Substitutions in a minibinder against a DUF1828 domain-containing protein

The starting design was a helical minibinder of 82 residues, with this sequence: MSEADRVLRRGVEELAENPDDREVAVGFAEALAETYDDASQEVVEEAADALLDYALRKEDQSIYSIVQLARKRHRRAVRRRQ

Its target was a DUF1828 domain-containing protein, modelled from this sequence: MTDEIISITKTKFYDAPDWFEAYKIITNRLNHINDHIIVYIVYSDPDYGWYYLTDDGYTVDEIYMWGIRIDEEFDMILEYVLGDDFEYIDTDGSYEIVSGEIYIDDDFGDELTNFLDTIEAVYKEFLG

Predicted structure:
């Protein structure tokens, strides 16, 4: 178990049905205003054996609220910071940062740390 | 009309003809994940809607997740072209 986790709680993921399994992770990492960074685990069923991590769009929404323009230059810089391992997707017009597919035999602690390092790098790149 | 459009429209038809066949639904979901970037927005949304309806009816989390990721990735690709 990674030392980065304050709590994991089974939760209803945004607009998902009640049977959809997701987990909210409150981490000990802090964002630009010293709030805990929150990420979610969204898993596949046992037959596929994978899950992914998501910030539910919170990171880019915060950057936008601080006055950063979300334009072509923003997109290019964001893609550079996310690299090949992570991506953003369009969730109802918001930028949701997601991991790639993480398999059950992958090291969860390493995957979480890498994702959180990247989220922190995004905050630092745009908000300093 | 692209080949991706033809594949996805065939998937819609196949799922409609076999509404309880999970192997058909899985193959269709995989086709969507492989071809969304080359398909028209109208066809991607039609395919996603059909698969989402299946996933909701069957409470199939794997197909739900695959479809939502593909739909959101396609929407990002459309946004980037604008």
């Amino acid at each position: 178990m990674t030392d980065e986790i304050i709590s994991i709680t089974k939760t209803k993921f945004y607009d998902a049905p009640d049977w959809f399994e997701a987990y909210k992770i409150i981490t000990n990492r802090l964002n630009h205003i010293n709030d805990h960074i929150i990420v979610y685990i969204v898993y596949s069923d046992p037959d596929y054996g994978w899950y992914y991590l998501t910030d539910d769009g919170y990171t880019v929404d915060e950057i936008y609220m601080w006055g950063i323009r979300i334009d072509e230059e923003f997109d290019m810089i964001l893609e550079y910071v996310l690299g090949d391992d992570f991506e953003y997707i369009d969730t109802d017009g918001s930028y949701e940062i997601v991991s790639g597919e993480i398999y059950i035999d992958d090291d969860f602690g390493d995957e979480l740390t890498n994702f959180l390092d990247t989220i922190e790098a995004v905050y630092k790149e745009f908000l300093g | 009309m692209s080949e991706a459009d033809r594949v996805l429209r065939r998937g819609v038809e196949e799922l409609a003809e076999n509404p309880d066949d999970r192997e058909v639904a899985v193959g269709f979901a995989e086709a969507l994940a492989e071809t969304y970037d080359d398909a028209s927005q109208e066809v991607v949304e039609e395919a996603a809607d059909a698969l989402l309806d299946y996933a909701l009816r069957k409470e199939d989390q794997s197909i739900y997740s695959i479809v939502q990721l593909a739909r959101k990735r396609h929407r990002r690709a459309v946004r980037r072209r604008q």

The binder lay with its fourth helix across the target's strands. Near the beginning of that helix, its side chains met a target loop bearing P17, W19 and F20; farther along, a lysine and several arginines faced the target's acidic E79, E87, D90, D92 and E96. All structures and outcomes here are computed predictions, untested by experiment.

The first variant was A55L+R75A+R80Q. Binder A55 had grazed target W19, while R75 and R80 had formed salt bridges with target D92 and E79. This variant is thought to leave the binder far less able to bind. No reliable pose emerged, and the starting design remained the current lead. Lost charge pairs or crowding by leucine could have been responsible.

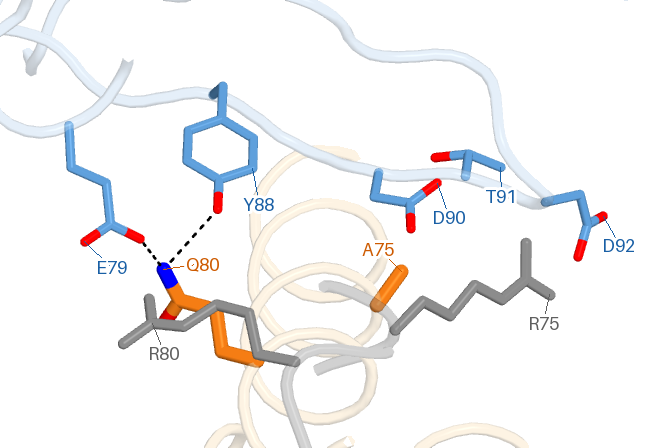
R80Q and R75A near target E79, D90 and D92, with old side chains gray, new ones orange and target residues blue. These views use one predicted model apiece and draw its polar contacts as dashes; the text goes by what most predictions agree on, which may be fewer bonds.

In S62T+Y64W+S65I, binder S62 had hydrogen-bonded to target D45, Y64 had rested on P17, W19 and F20, and S65 had only brushed F20, V42 and Y43. Were the binder to take on all three, the predicted result would be improved binding, so they were carried forward. T62 added hydrogen bonds to target D45 and reached Y48, W64 kept the tyrosine's partners, and I65 settled against F20, V42, W50 and Y52. Filling that hydrophobic patch plausibly helped, as might a new salt bridge from binder R22 to target D47.

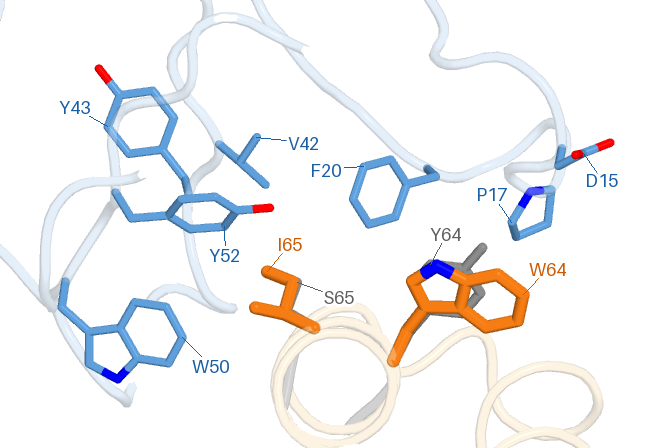
Y64W and S65I among target P17, F20, V42, W50 and Y52.

E59K reversed the charge of a binder loop residue lying against target W19. For this variant, binding probably improves, and it became the current lead. The lysine still leaned on W19, so contacts alone do not explain the gain; a positive charge may simply suit so acidic a target.

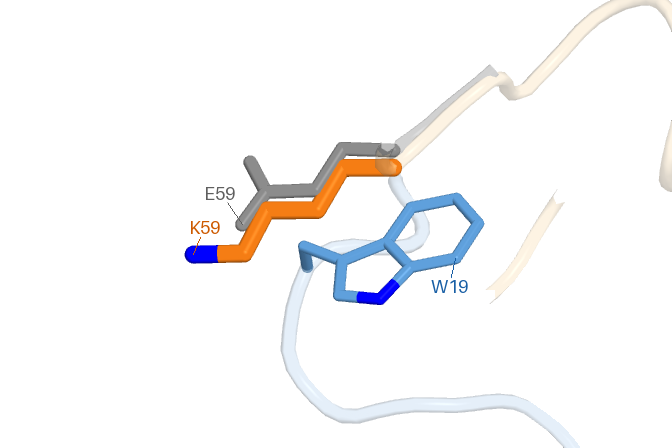
E59K beside target W19.

L56D+Q61N altered binder L56, which had touched target P17, and Q61, which had lain on F20 and hydrogen-bonded to the backbone of E21 and Y43. The computed verdict on binding was much worse, and the pair was dropped. D56 hydrogen-bonded to target W19. N61 kept the bond to Y43 and gained contacts with S44 and D45 but lost E21, perhaps being too short to span both backbone sites.

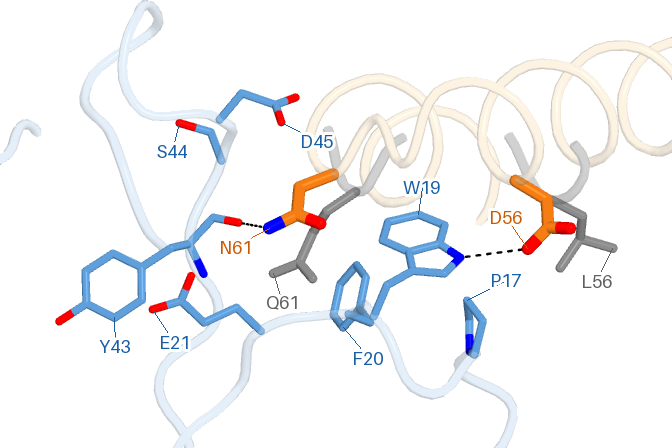
Q61N and L56D with target P17, W19, F20, E21 and Y43.

In K59R+I66P+R80F, the outgoing binder residues had contacted target W19, W50 and E79, respectively. The variant is expected to bind far more weakly and was set aside. It could not be placed convincingly on the target. Proline within the main binding helix was the natural suspect, since it breaks helical hydrogen bonding, though it was not tested alone.

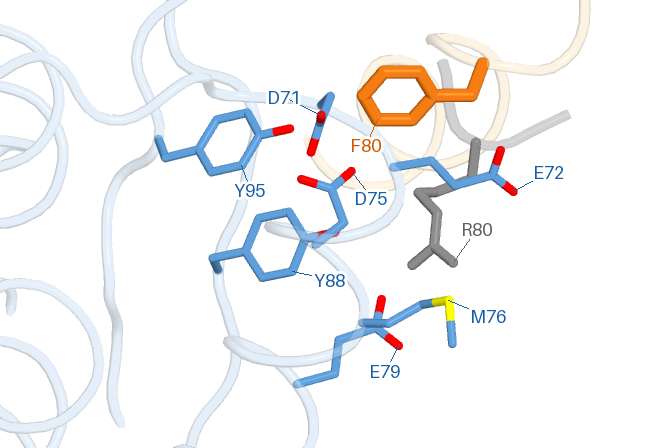
R80F near target D75, M76, E79 and Y88.

Q61A trimmed the binder glutamine that bridged the backbone of target E21 and Y43. With alanine there, the predicted result would be a large loss of binding, so the glutamine stayed. A61 still touched target F20 and its backbone bonded to D45, but both original hydrogen bonds vanished. They were evidently an important anchor.

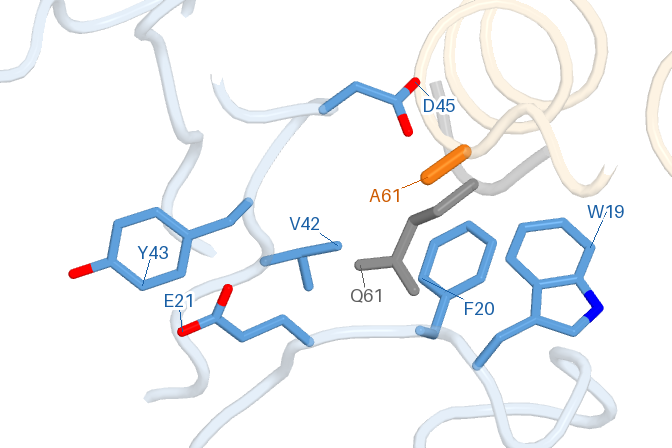
Q61A among target F20, E21, Y43 and D45.

T62S+W64Y restored two of the binder's starting residues. T62 had bonded to target D45 and touched Y48 and W50, while W64 had covered P17 and F20. Binding probably persists about unchanged in the model, and the current lead was kept. S62 still held target D45, and Y64 met P17, W19 and F20. This pointed to I65 as the main source of the earlier three-part gain.

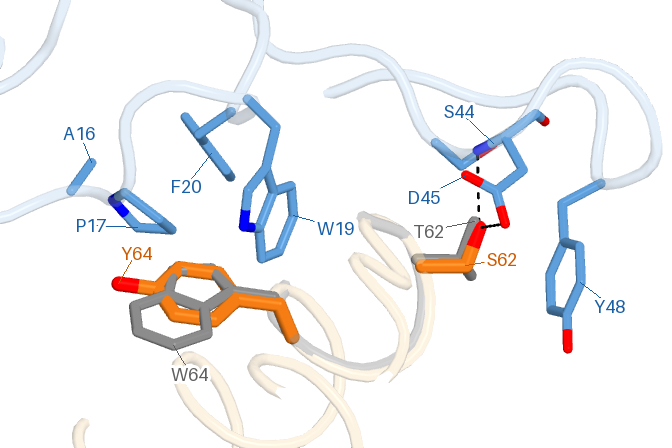
T62S and W64Y with target P17, W19, F20, D45 and Y48.

W64F put a smaller ring where the binder's tryptophan met target P17 and F20. Predicted binding held steady, and W64 stayed. Phenylalanine touched both residues and W19, suggesting that this spot accepts an aromatic ring without needing a polar group on it.

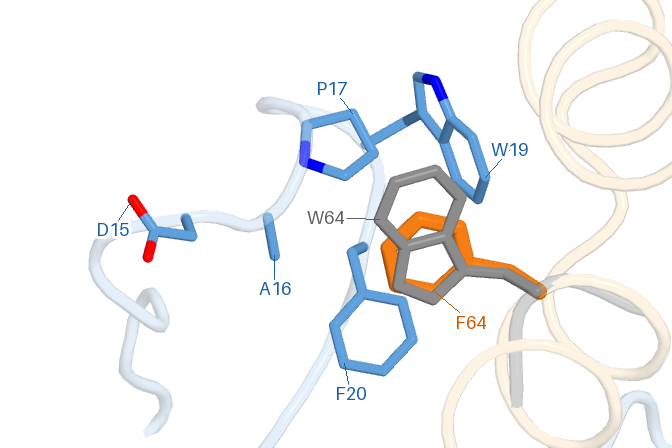
W64F against target P17, W19 and F20.

R73N replaced the binder arginine that lay against target E87 and formed a salt bridge with it. This variant is thought to be far less able to bind, and it was discarded. No dependable pose remained. A short, neutral asparagine presumably could not stand in for that charge pair.

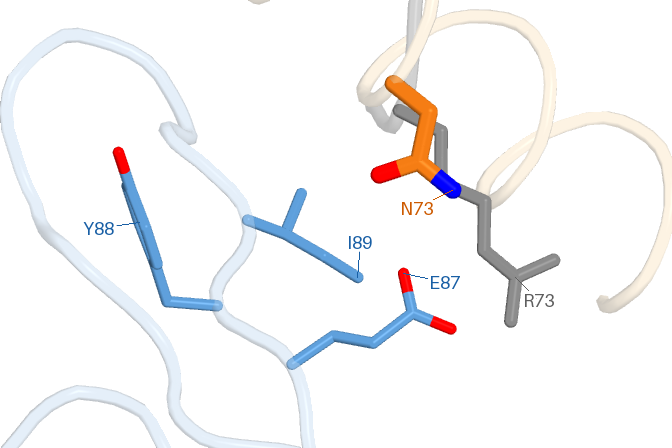
R73N near target E87, Y88 and I89.

In D60N+I66V+R73K, binder D60 had sat near the like charge of target D45, I66 had touched W50, and R73 had paired with E87. Were the binder to adopt these, a loss of binding would be expected, so the current lead stood. N60 and V66 made only glancing contacts, while K73 kept the salt bridge and touched target I89. Thinner packing on W50, or lysine's poorer hydrogen bonding compared with arginine, may have been the cost.

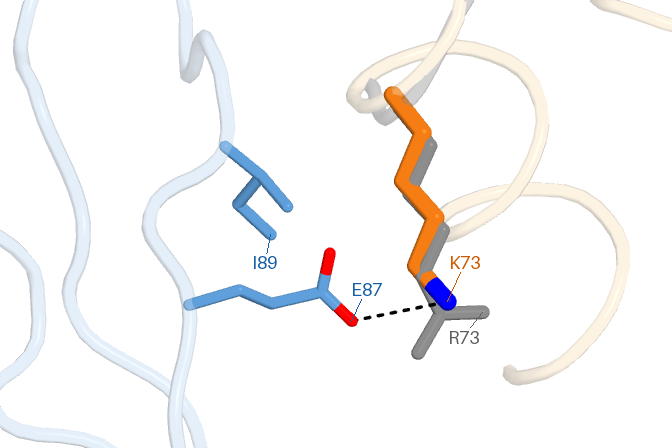
R73K beside target E87 and I89.

D60S removed only the binder's negative charge near target D45. Modelled binding probably stays much the same, and the substitution was not kept. Serine just skimmed target W19 and D45, so the apparent repulsion seemed to matter little.

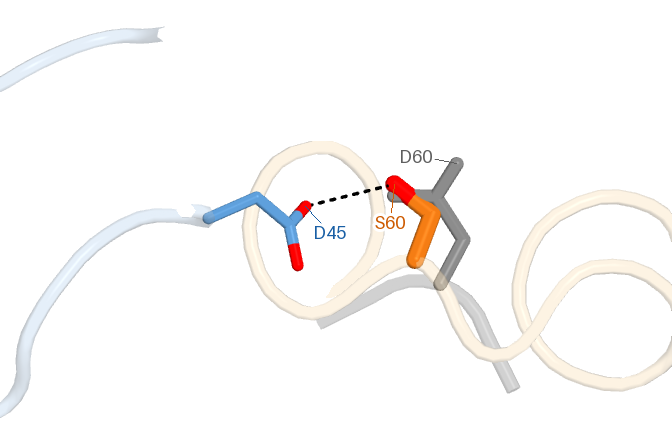
D60S near target D45.

Q61R+K72E+R76Y changed three well-connected binder residues. Q61 had held the backbone of target E21 and Y43; K72 had paired with E96 and lain along I89, D90 and T91; R76 had paired with E87 and bonded to the backbone of Y88. The predicted verdict was much worse binding, and all three were rejected. No credible pose was found. Any could have been responsible, and glutamate at 72 would have faced an already acidic surface.

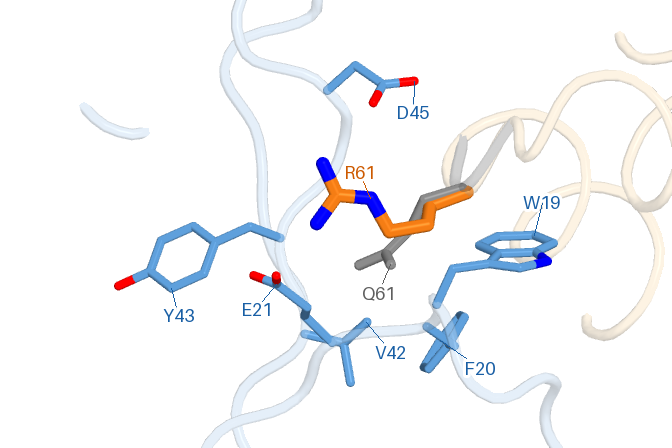
Q61R, with the variant laid onto the earlier design's pose, near target F20, E21 and Y43.

K59R+R80Q revisited binder K59, resting on target W19, and R80, paired with E79. The variant is predicted to bind about as well, leaving the current lead in place. R59 stayed on target W19, and Q80 hydrogen-bonded to E79 and Y88. The salt bridge thus seemed replaceable, shifting suspicion for the first variant's loss toward A55L or R75A.

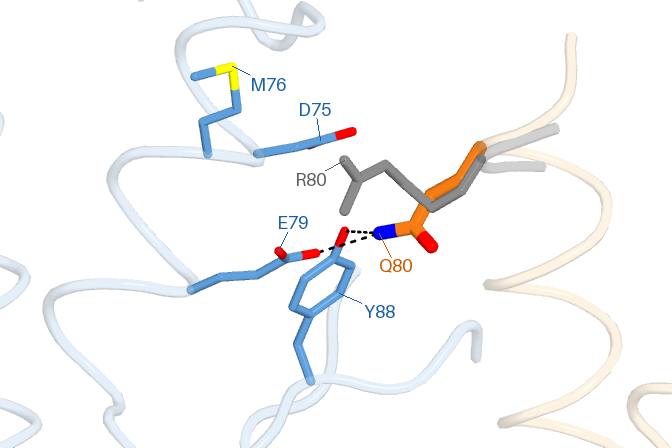
R80Q with target E79 and Y88.

T62L+K72Y exchanged the binder threonine bonded to target D45 and the lysine paired with E96. Together they would be expected to cause a large loss of binding, and neither was retained. The model gave no trustworthy pose. Each put a bulky, neutral side chain against an acidic partner, so either might have done the damage.

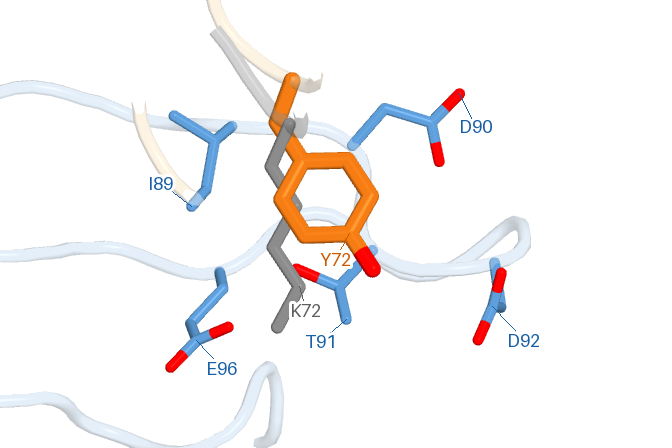
K72Y near target I89, D90, T91 and E96.

In L56D+L69M, binder L56 had touched target P17, and L69 had touched Y52. Computed binding probably improves, and this became the current lead. D56 again hydrogen-bonded to target W19, while the longer, flexible M69 reached I89 as well as Y52. Either could have helped, and the result made Q61N the likelier cause of the loss with L56D+Q61N.

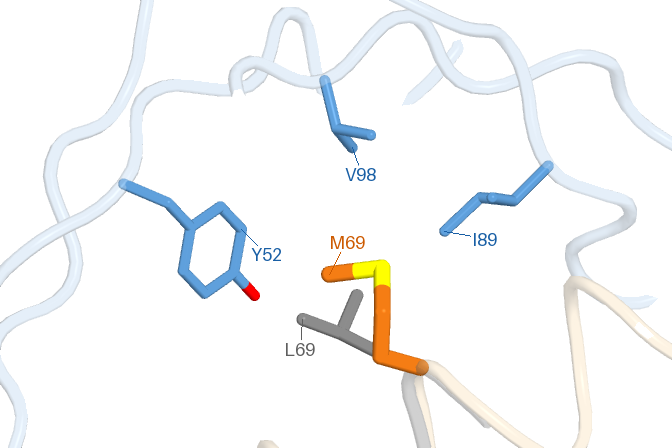
L69M among target Y52, I89 and V98.

R22P+I66T replaced binder R22, which had paired with target D47 and bonded to Y48, and I66, which by then had no persistent target contact. The predicted verdict on binding was steady, and the current lead was unchanged. Neither new residue engaged the target consistently, suggesting that the R22 contacts were dispensable.

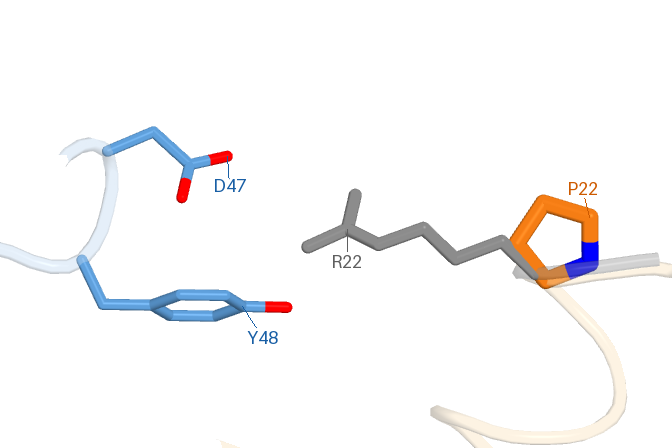
R22P near target D47 and Y48.

The best design overall carried L56D+E59K+S62T+Y64W+S65I+L69M and was predicted to bind far better than the start, with a confidently modelled interface. Its sequence was: MSEADRVLRRGVEELAENPDDREVAVGFAEALAETYDDASQEVVEEAADALLDYADRKKDQTIWIIVQMARKRHRRAVRRRQ

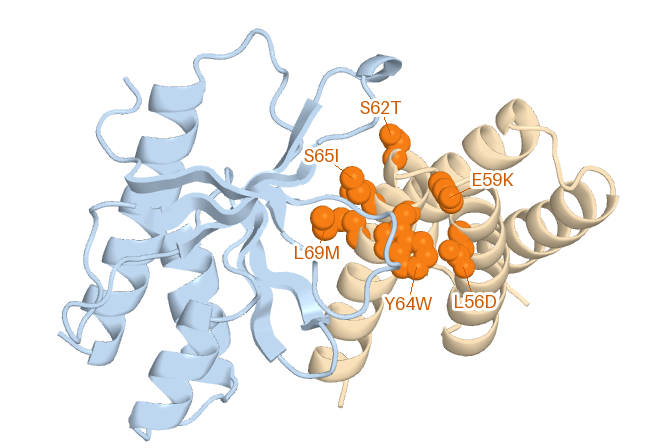
The final complex, with the target pale blue, the binder pale orange and side chains that differ from the start as orange spheres.

The predictions favor a binder with a polar anchor, a hydrophobic middle and a basic end to its binding helix. Glutamine at binder position 61 grips the backbone of target E21 and Y43, and arginine at 73 pairs with E87; these have the clearest support from single substitutions. Threonine or serine at 62 suits target D45, any of the three aromatics tried at 64 covers P17 and F20, and isoleucine at 65 fills the patch around V42, W50 and Y52. Lysine or arginine is favored over glutamate at 59, and aspartate at 56 with methionine at 69 is favored as a pair. Binder K72, R75 and R76 are best kept facing the acidic residues, although they were changed only in combinations, while positions 22, 60 and 80 appear more forgiving. The models argue against shortening Q61 or neutralizing R73 and, less conclusively, against proline in the binding helix, bulky neutral groups at 62 and 72, or negative charge opposite target E96.